# Nanobody recognition of a bacterial DUF1858 domain

The site studied on this bacterial DUF1858 domain-containing protein mixes acidic side chains, exposed hydrophobic residues and backbone groups available for hydrogen bonding. A binder must cover the nonpolar surface without leaving the neighbouring polar groups buried and unpaired.

Target sequence: MEFSGDTTLKEVMENEKSKAIMEKHIPGCSNSPMLKMGYSMSLELIASLPQAGISAETYQAILDDLSKL

Starting nanobody: QVQLVESGGGLVQAGGSLRLACIASGRTDSIRFMAWFRQAPGKEREFVAAIKWITGRTYYGESVKGRFTISRDNAKNTVYLQMNRLKPEDTAVYFCAALLRAGRRSDSEGGANFWGQGTQVTVSS

Here is the predicted structure of the unmutated complex.
């Protein structure tokens, strides 16, 4: 599966390799009730929301790792 | 730097329809997403729908998927939310948002997100 900022969080968390990348950069995300509220959002959309607390550096690192899959 | 004005809210019977509009003005050239959120009294703000401005790709919250449709008019910098088969549970203040960048940057004062004042939608049983 090819991953990008347009990929939904649901799709990312359903694949074991991409899920591991998310846990590496956002520890505990697999068990977060707040994450499930954003399940239908793209990665880019989630990263655009201030309550997600994701730095630009973290977002880019996730995309870089995902691109290597 | 971005001003957002919502319209189209009101009182409607369950099963009815409403169409919300949100007009963006100001420095709109960097908008990545236009989105709708809603907040009912005593509840947290909930994601409703979003559209990626350049591509038109849409995303919907699970509670509204199949009933609500987000669309855009690029020439007018306007996003719409068509709300069909409305339920009393849809009662909320609906907020338009313009989202300009992914990820918080340490060298900027905050997020690049702009919000309208909100428009009330009330669905009676």
């Amino acid at each position: 599966m090819e991953f990008s900022g347009d990929t939904t969080l649901k799709e990312v968390m359903e694949n074991e390799k991409s899920k591991a990348i998310m846990e590496k950069h956002i520890p505990g995300c697999s068990n977060s009730p707040m994450l499930k509220m954003g399940y239908s959002m793209s990665l880019e959309l989630i990263a655009s929301l201030p309550q997600a607390g994701i730095s630009a550096e973290t977002y880019q690192a996730i995309l870089d790792d995902l691109s290597k899959l | 730097q971005v001003q957002l004005v919502e319209s189209g809210g009101g009182l409607v019977q369950a099963g009815g329809s409403l169409r919300l509009a949100c007009i963006a003005s100001g420095r709109t050239d960097s908008i990545r997403f236009m989105a709708w959120f809603r907040q009912a009294p005593g509840k947290e703000r909930e994601f409703v729908a979003a559209i990626k401005w350049i591509t038109g790709r849409t995303y919907y919250g699970e509670s509204v998927k199949g009933r609500f449709t987000i669309s855009r008019d690029n020439a007018k910098n306007t996003v719409y939310l068509q709300m069909n088969r409305l339920k009393p549970e849809d009662t909320a203040v609906y907020f338009c948002a313009a989202l300009l960048r992914a990820g918080r940057r340490s060298d900027s004062e905050g997020g690049a997100n702009f919000w309208g004042q909100g428009t009330q939608v009330t669905v009676s049983s």

None of these binders has been made or assayed, and all structures and binding effects are predictions. Numbering is sequential along each chain, not by an antibody scheme. Each trial applies replacements to the parent, meaning the best design so far.

## The binding loops and the Glu44 helix

The first trial is Arg101His in the binder's CDR3, where the arginine hydrogen-bonds through its backbone to target Ser48. Per the model, it probably does not alter affinity, and the parent is retained. Histidine keeps the bond, which needs no particular side chain.

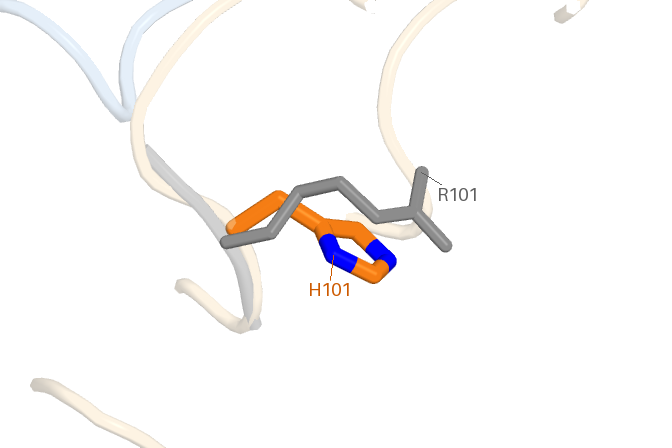
Arg101His, with no target residue near enough to draw; in close-ups the old side chain is gray, the new one orange and target residues blue. Each close-up shows one of several predicted models, with close polar atoms joined by dashes; the discussion ignores those that don't recur across predictions.

Lys52Arg + Tyr59Phe alters CDR2. Lys52 forms salt bridges with target Asp6 and Glu44, while binder Tyr59 hydrogen-bonds to the Asp6 backbone and lies against Thr8, Met41 and Ser42. The pair brings a predicted decline in binding and is dropped. Arg52 keeps the salt bridges and bonds to Ser42, but Phe59, lacking a hydroxyl, leaves Asp6 and Thr8. The pose shifts and binder Leu99 loses target Leu49. Either replacement could be responsible.

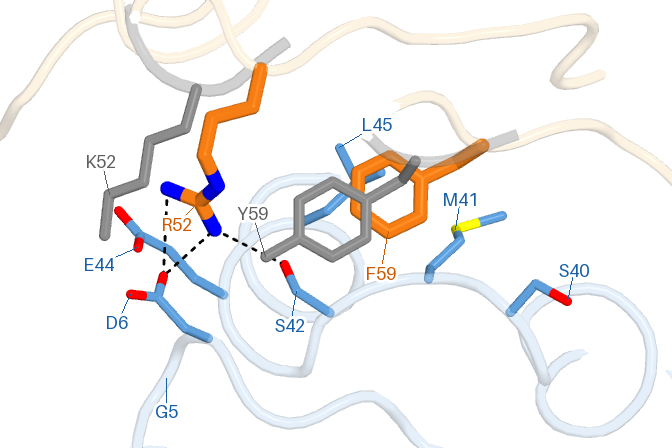
Lys52Arg + Tyr59Phe with target Asp6, Ser40, Met41, Ser42, Glu44 and Leu45.

Arg101Asn + Arg104Ser replaces CDR3 arginines whose backbones bond to target Ser48 and to Ile54 and Ala56, respectively. Modelled binding moves neither up nor down, so the parent stands. These bonds persist, and Ser104 adds another to the Ile54 backbone, while binder Tyr59 loses Asp6 and Thr8. Neither arginine's charge appears necessary.

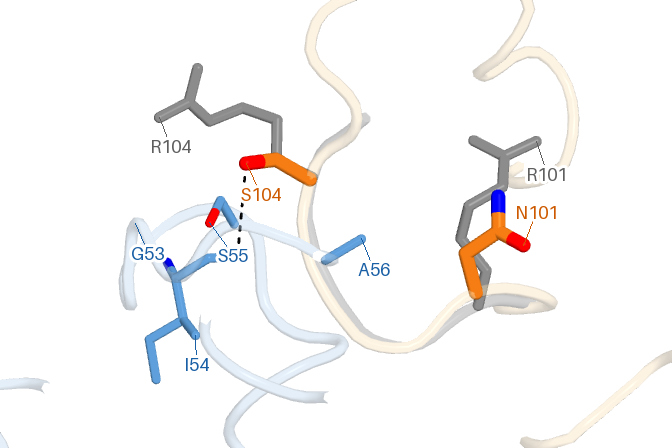
Arg101Asn + Arg104Ser with target Gly53, Ile54, Ser55 and Ala56.

Arg32Leu + Ala50Gly changes a CDR1 residue salt-bridged to target Glu44 and a CDR2 residue touching Leu45. The model indicates that this probably lowers affinity, and it is not kept. The binder docks differently, with Leu32 against target Pro50 and Gly50 making no stable contact. The lost charge pair and the lost methyl group are both plausible causes.

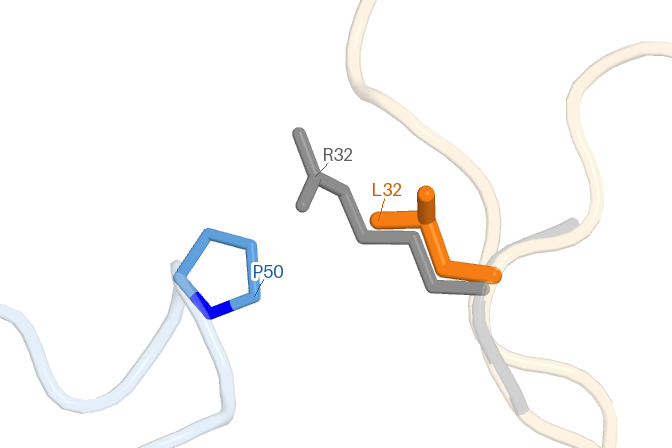
Arg32Leu with target Pro50, the parent overlaid on the variant's pose.

Arg104Tyr, alone, places an aromatic ring where the binder's backbone pairs with target Ile54 and Ala56. The result is no shift in predicted binding, and the parent remains. Tyrosine preserves the pairing and rests against Ile54 and Ser55, packing that apparently adds little.

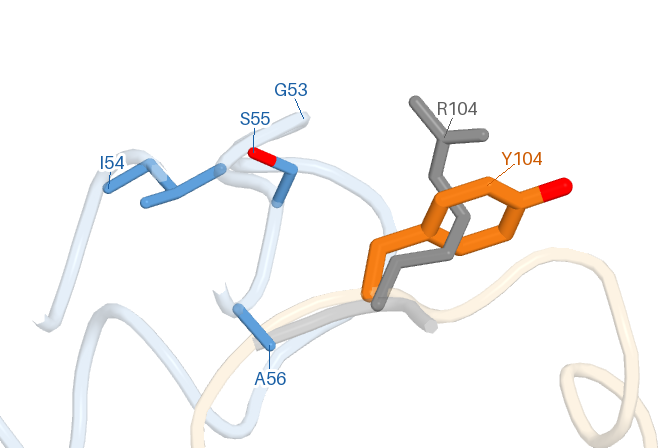
Arg104Tyr with target Gly53, Ile54, Ser55 and Ala56.

Gly111Pro affects a CDR3 residue with no consistent target contact. Computed binding moves upward, and this variant becomes the parent. Pro111 makes no stable contact either, although binder Arg104 now touches target Gly53. The contacts explain little, but proline may restrict the loop to a shape suited to binding.

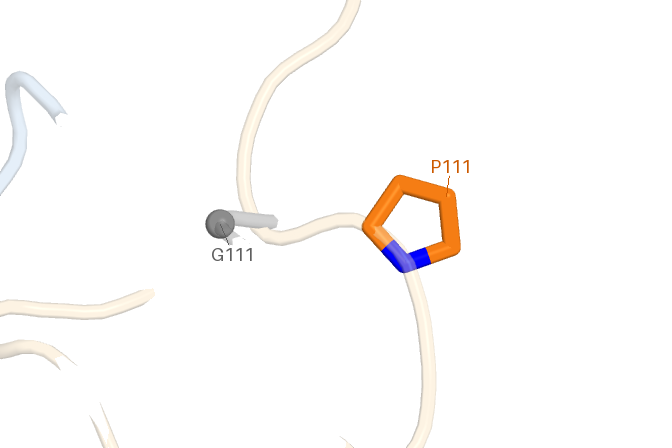
Gly111Pro, with the parent overlaid on the variant's pose and no target residue near enough to draw.

Tyr59Val + Gly103Ala replaces the CDR2 tyrosine that meets target Asp6, Thr8 and Ser42, and a CDR3 glycine whose backbone bonds to that of Ala47. Per the model, affinity probably falls sharply, and the pair is discarded. No reliable complex emerges. Valine may be too short to cover the tyrosine's site, or alanine may distort the loop.

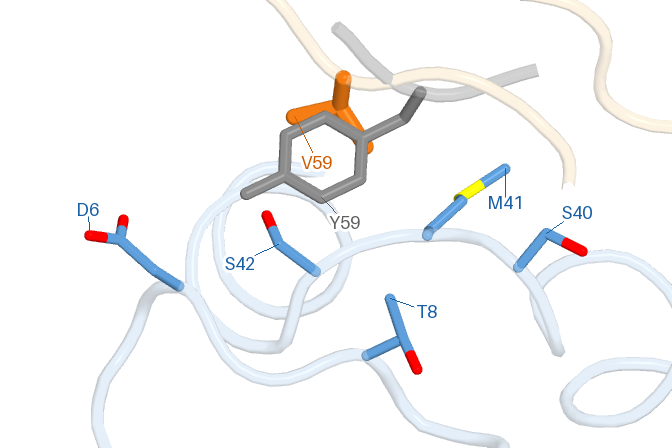
Tyr59Val with target Asp6, Thr8, Ser40, Met41 and Ser42.

Phe33Leu + Arg104Tyr changes a CDR1 ring lying against target Glu44 and Leu45, and the arginine that touches Gly53 and pairs with Ile54 and Ala56. Introducing both gives a predicted improvement in binding, and both are carried forward. In a shifted pose, Leu33 keeps Leu45 and binder Arg57 gains a salt bridge to target Glu11, while Tyr104 has no stable contact and binder Gly103 releases Ala47. Arg104Tyr was neutral earlier, which hints that the smaller leucine lets the binder resettle, but Phe33Leu is not tested alone.

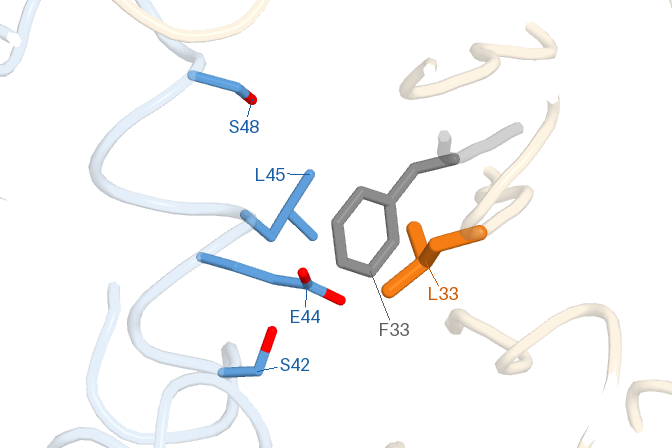
Phe33Leu with target Ser42, Glu44, Leu45 and Ser48.

## CDR3 near target Ser48

Leu100Glu puts an acid at a CDR3 position with no lasting target contact. Relative to the parent, modelled binding moves downward, and leucine is retained. Glu100 does not engage the target either, but its neighbour Leu99 loses target Ser48. Leucine may support the loop, or the added charge may be unfavourable near an acidic surface.

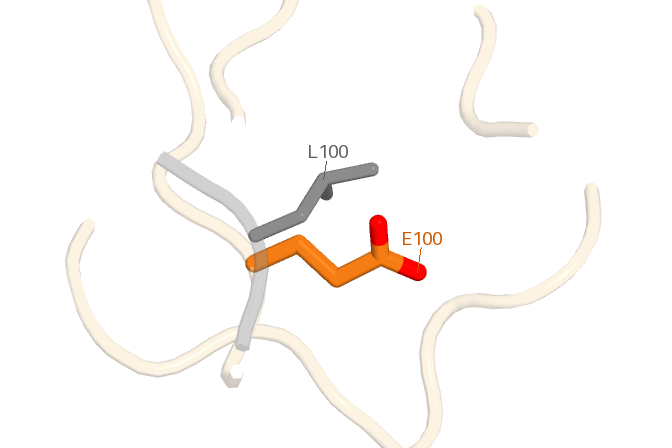
Leu100Glu, with no target residue near enough to draw.

Leu99Arg + Asn113Gln replaces a CDR3 leucine touching target Glu44 and Ser48, and an asparagine bonded to the Ser48 backbone. The model suggests that this greatly lowers affinity, so the parent stays. The variant cannot be placed on the target with confidence. Arginine may bury a charge near the target's leucines, and the longer glutamine may overshoot its partner.

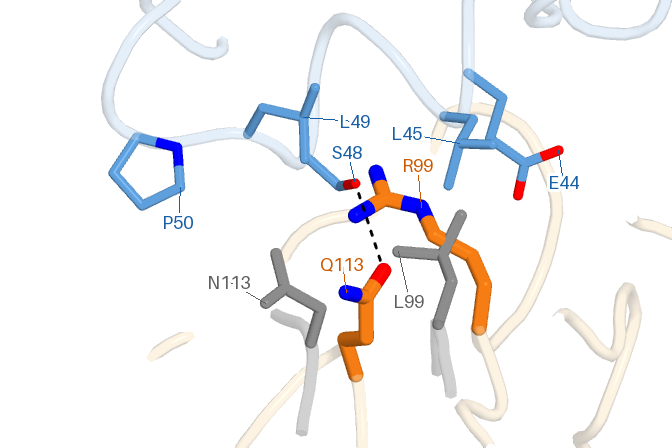
Leu99Arg + Asn113Gln with target Glu44, Leu45, Ser48, Leu49 and Pro50.

## CDR1 and CDR2 at the acidic patch

Arg32Lys + Tyr59Thr alters the binder's salt bridge to target Glu44 and its contacts with Asp6, Thr8 and Ser42. What follows is a steep decline in predicted binding, and neither replacement is kept. There is no dependable pose to inspect. Lysine preserves the charge and threonine a hydroxyl, but both are shorter than the originals and may fail to reach.

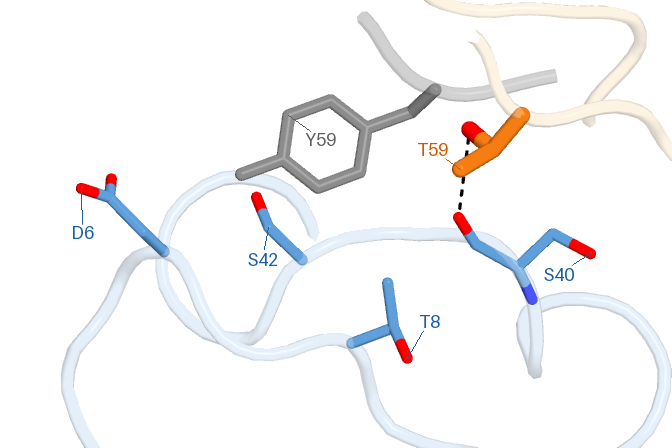
Tyr59Thr with target Asp6, Thr8, Ser40 and Ser42.

Arg57Gln + Asn113Gln removes a CDR2 arginine that bonds to the target's Asp6 backbone and pairs with Glu11, and lengthens the asparagine bonded to Ser48. Computed binding moves far downward, leaving the parent in place. The docking is unresolved. Losing the positive charge could matter, but Asn113Gln also appears in an earlier steep decline and may contribute to both.

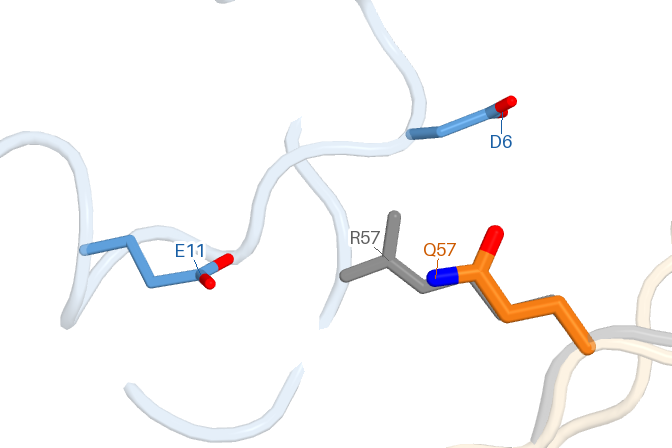
Arg57Gln with target Asp6 and Glu11, the variant overlaid on the parent's pose.

Tyr59Gln changes only the binder tyrosine that bonds to the target's Asp6 backbone and covers Asp6, Thr8 and Ser42. Per the model, it probably lowers affinity severely, and it is rejected. No credible pose remains. Glutamine can hydrogen-bond, so the ring itself seems important. This fits the steep declines in the valine and threonine variants and the milder one in the phenylalanine variant, although each carried another replacement.

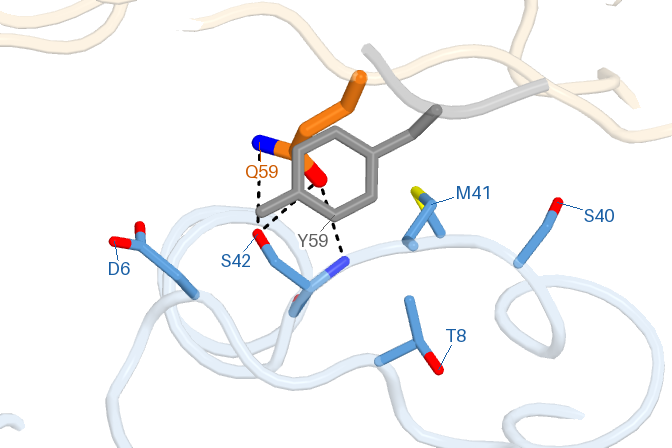
Tyr59Gln with target Asp6, Thr8, Ser40, Met41 and Ser42.

## CDR3 along the helix and the Ile54 loop

Leu99Phe + Ala102Pro replaces the CDR3 leucine against target Glu44 and Ser48, and an alanine with no stable contact in this parent. Together they yield a large predicted improvement in binding and define the new parent. Phe99 covers Leu45, Ser48 and Leu49, and Pro102 fits against Glu44, Ala47 and the target's own Tyr59. The pose shifts, restoring the bond from binder Gly103 to Ala47, while binder Arg57 gives up Glu11 and Asn113 gives up Ser48. Broader nonpolar packing and a stiffer loop probably outweigh these losses, though the two contributions cannot be separated.

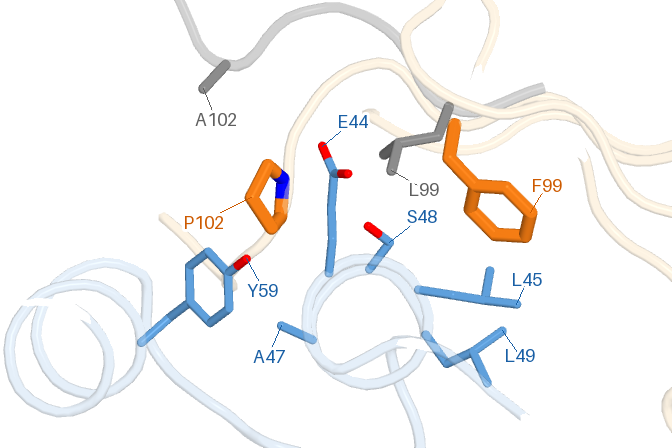
Leu99Phe + Ala102Pro with target Glu44, Leu45, Ala47, Ser48, Leu49 and Tyr59.

Tyr104Ser removes a binder ring that now rests on target Ile54 and Ser55, at a position again bonded to Ile54 and Ala56. Modelled binding moves neither up nor down, and tyrosine stays. Serine loses the packing but keeps the backbone bonds, suggesting that the side chain matters little here.

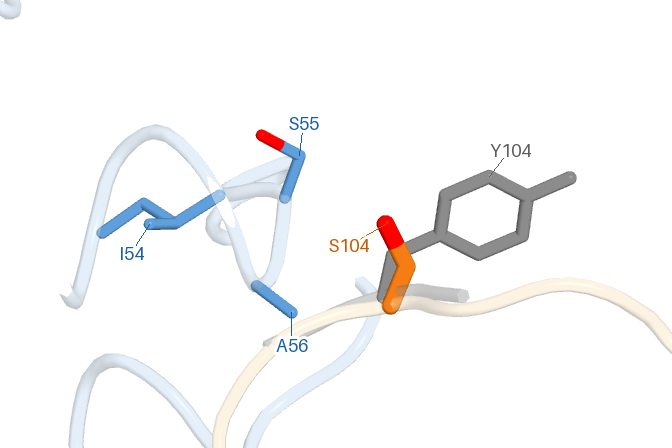
Tyr104Ser with target Ile54, Ser55 and Ala56.

Pro102Ile replaces the binder proline that contacts target Glu44, Ala47 and Tyr59. According to the model, it probably lowers affinity greatly, and proline is retained. Isoleucine still touches Glu44 and Tyr59 but loses Ala47. Its branched side chain may fit poorly where alanine and proline are accommodated, and it lacks proline's backbone constraint.

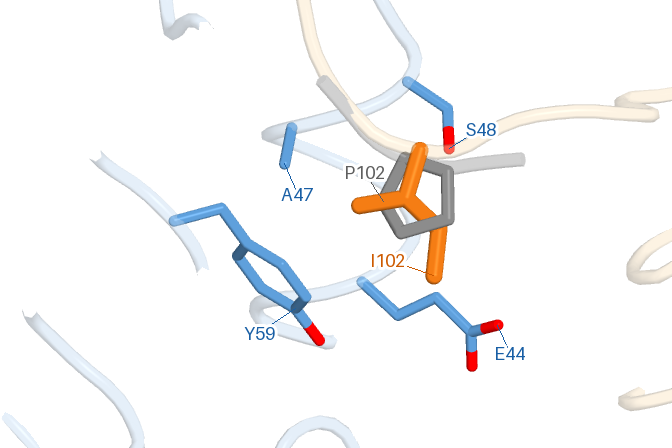
Pro102Ile with target Glu44, Ala47, Ser48 and Tyr59.

Phe99Tyr + Arg105Tyr changes the CDR3 ring on target Leu45, Ser48 and Leu49, and an arginine touching Ala56. The outcome is a large decline in predicted binding, and the pair is dropped. The model finds no trustworthy arrangement. A hydroxyl buried among leucines would be costly, consistent with the decline in the Leu99Arg variant, but Arg105Tyr may be responsible instead.

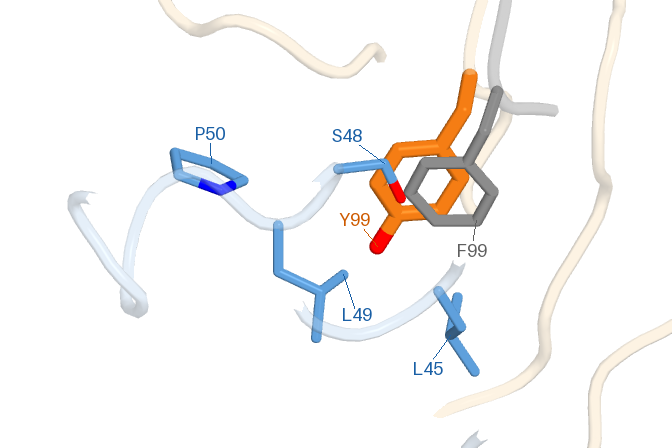
Phe99Tyr with target Leu45, Ser48, Leu49 and Pro50.

## Requirements of the site

The best design carries Phe33Leu + Leu99Phe + Ala102Pro + Arg104Tyr + Gly111Pro. Its interface is modelled with confidence, and it is predicted to bind far better than the starting nanobody.

Final sequence: QVQLVESGGGLVQAGGSLRLACIASGRTDSIRLMAWFRQAPGKEREFVAAIKWITGRTYYGESVKGRFTISRDNAKNTVYLQMNRLKPEDTAVYFCAAFLRPGYRSDSEGPANFWGQGTQVTVSS

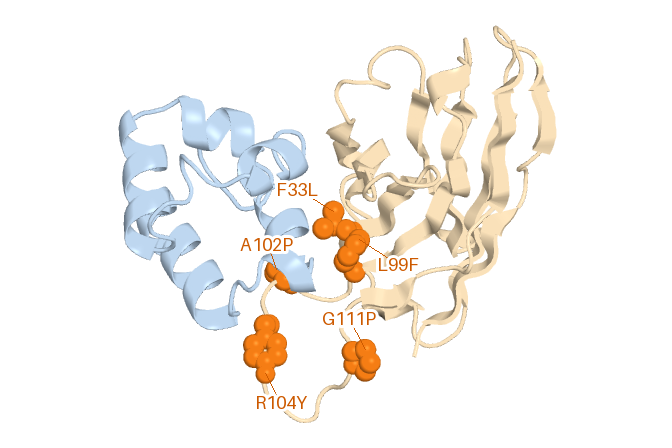
The final complex, with the target pale blue, the binder pale orange and side chains that differ from the start as orange spheres.

The predictions favor nonpolar cover over target Met41, Leu45 and Leu49, supplied by binder Leu33, Phe99 and the framework residues Phe37 and Phe47. Around target Asp6 and Glu44 they favor keeping the basic binder residues Arg32, Lys52 and Arg57, although none is varied alone, and an aromatic residue at binder position 59, preferably tyrosine.

In CDR3 they favor proline at 102 and 111, with Gly103 and residue 104 pairing with the target backbone at Ala47, Ile54 and Ala56. Positions 101 and 104 accept varied side chains. The clearest choices to avoid in the binder are glutamine at 59, glutamate at 100 and isoleucine at 102. On evidence from paired replacements only, the predictions also disfavor small residues at 59, polar or charged groups at 99, and glutamine at 113.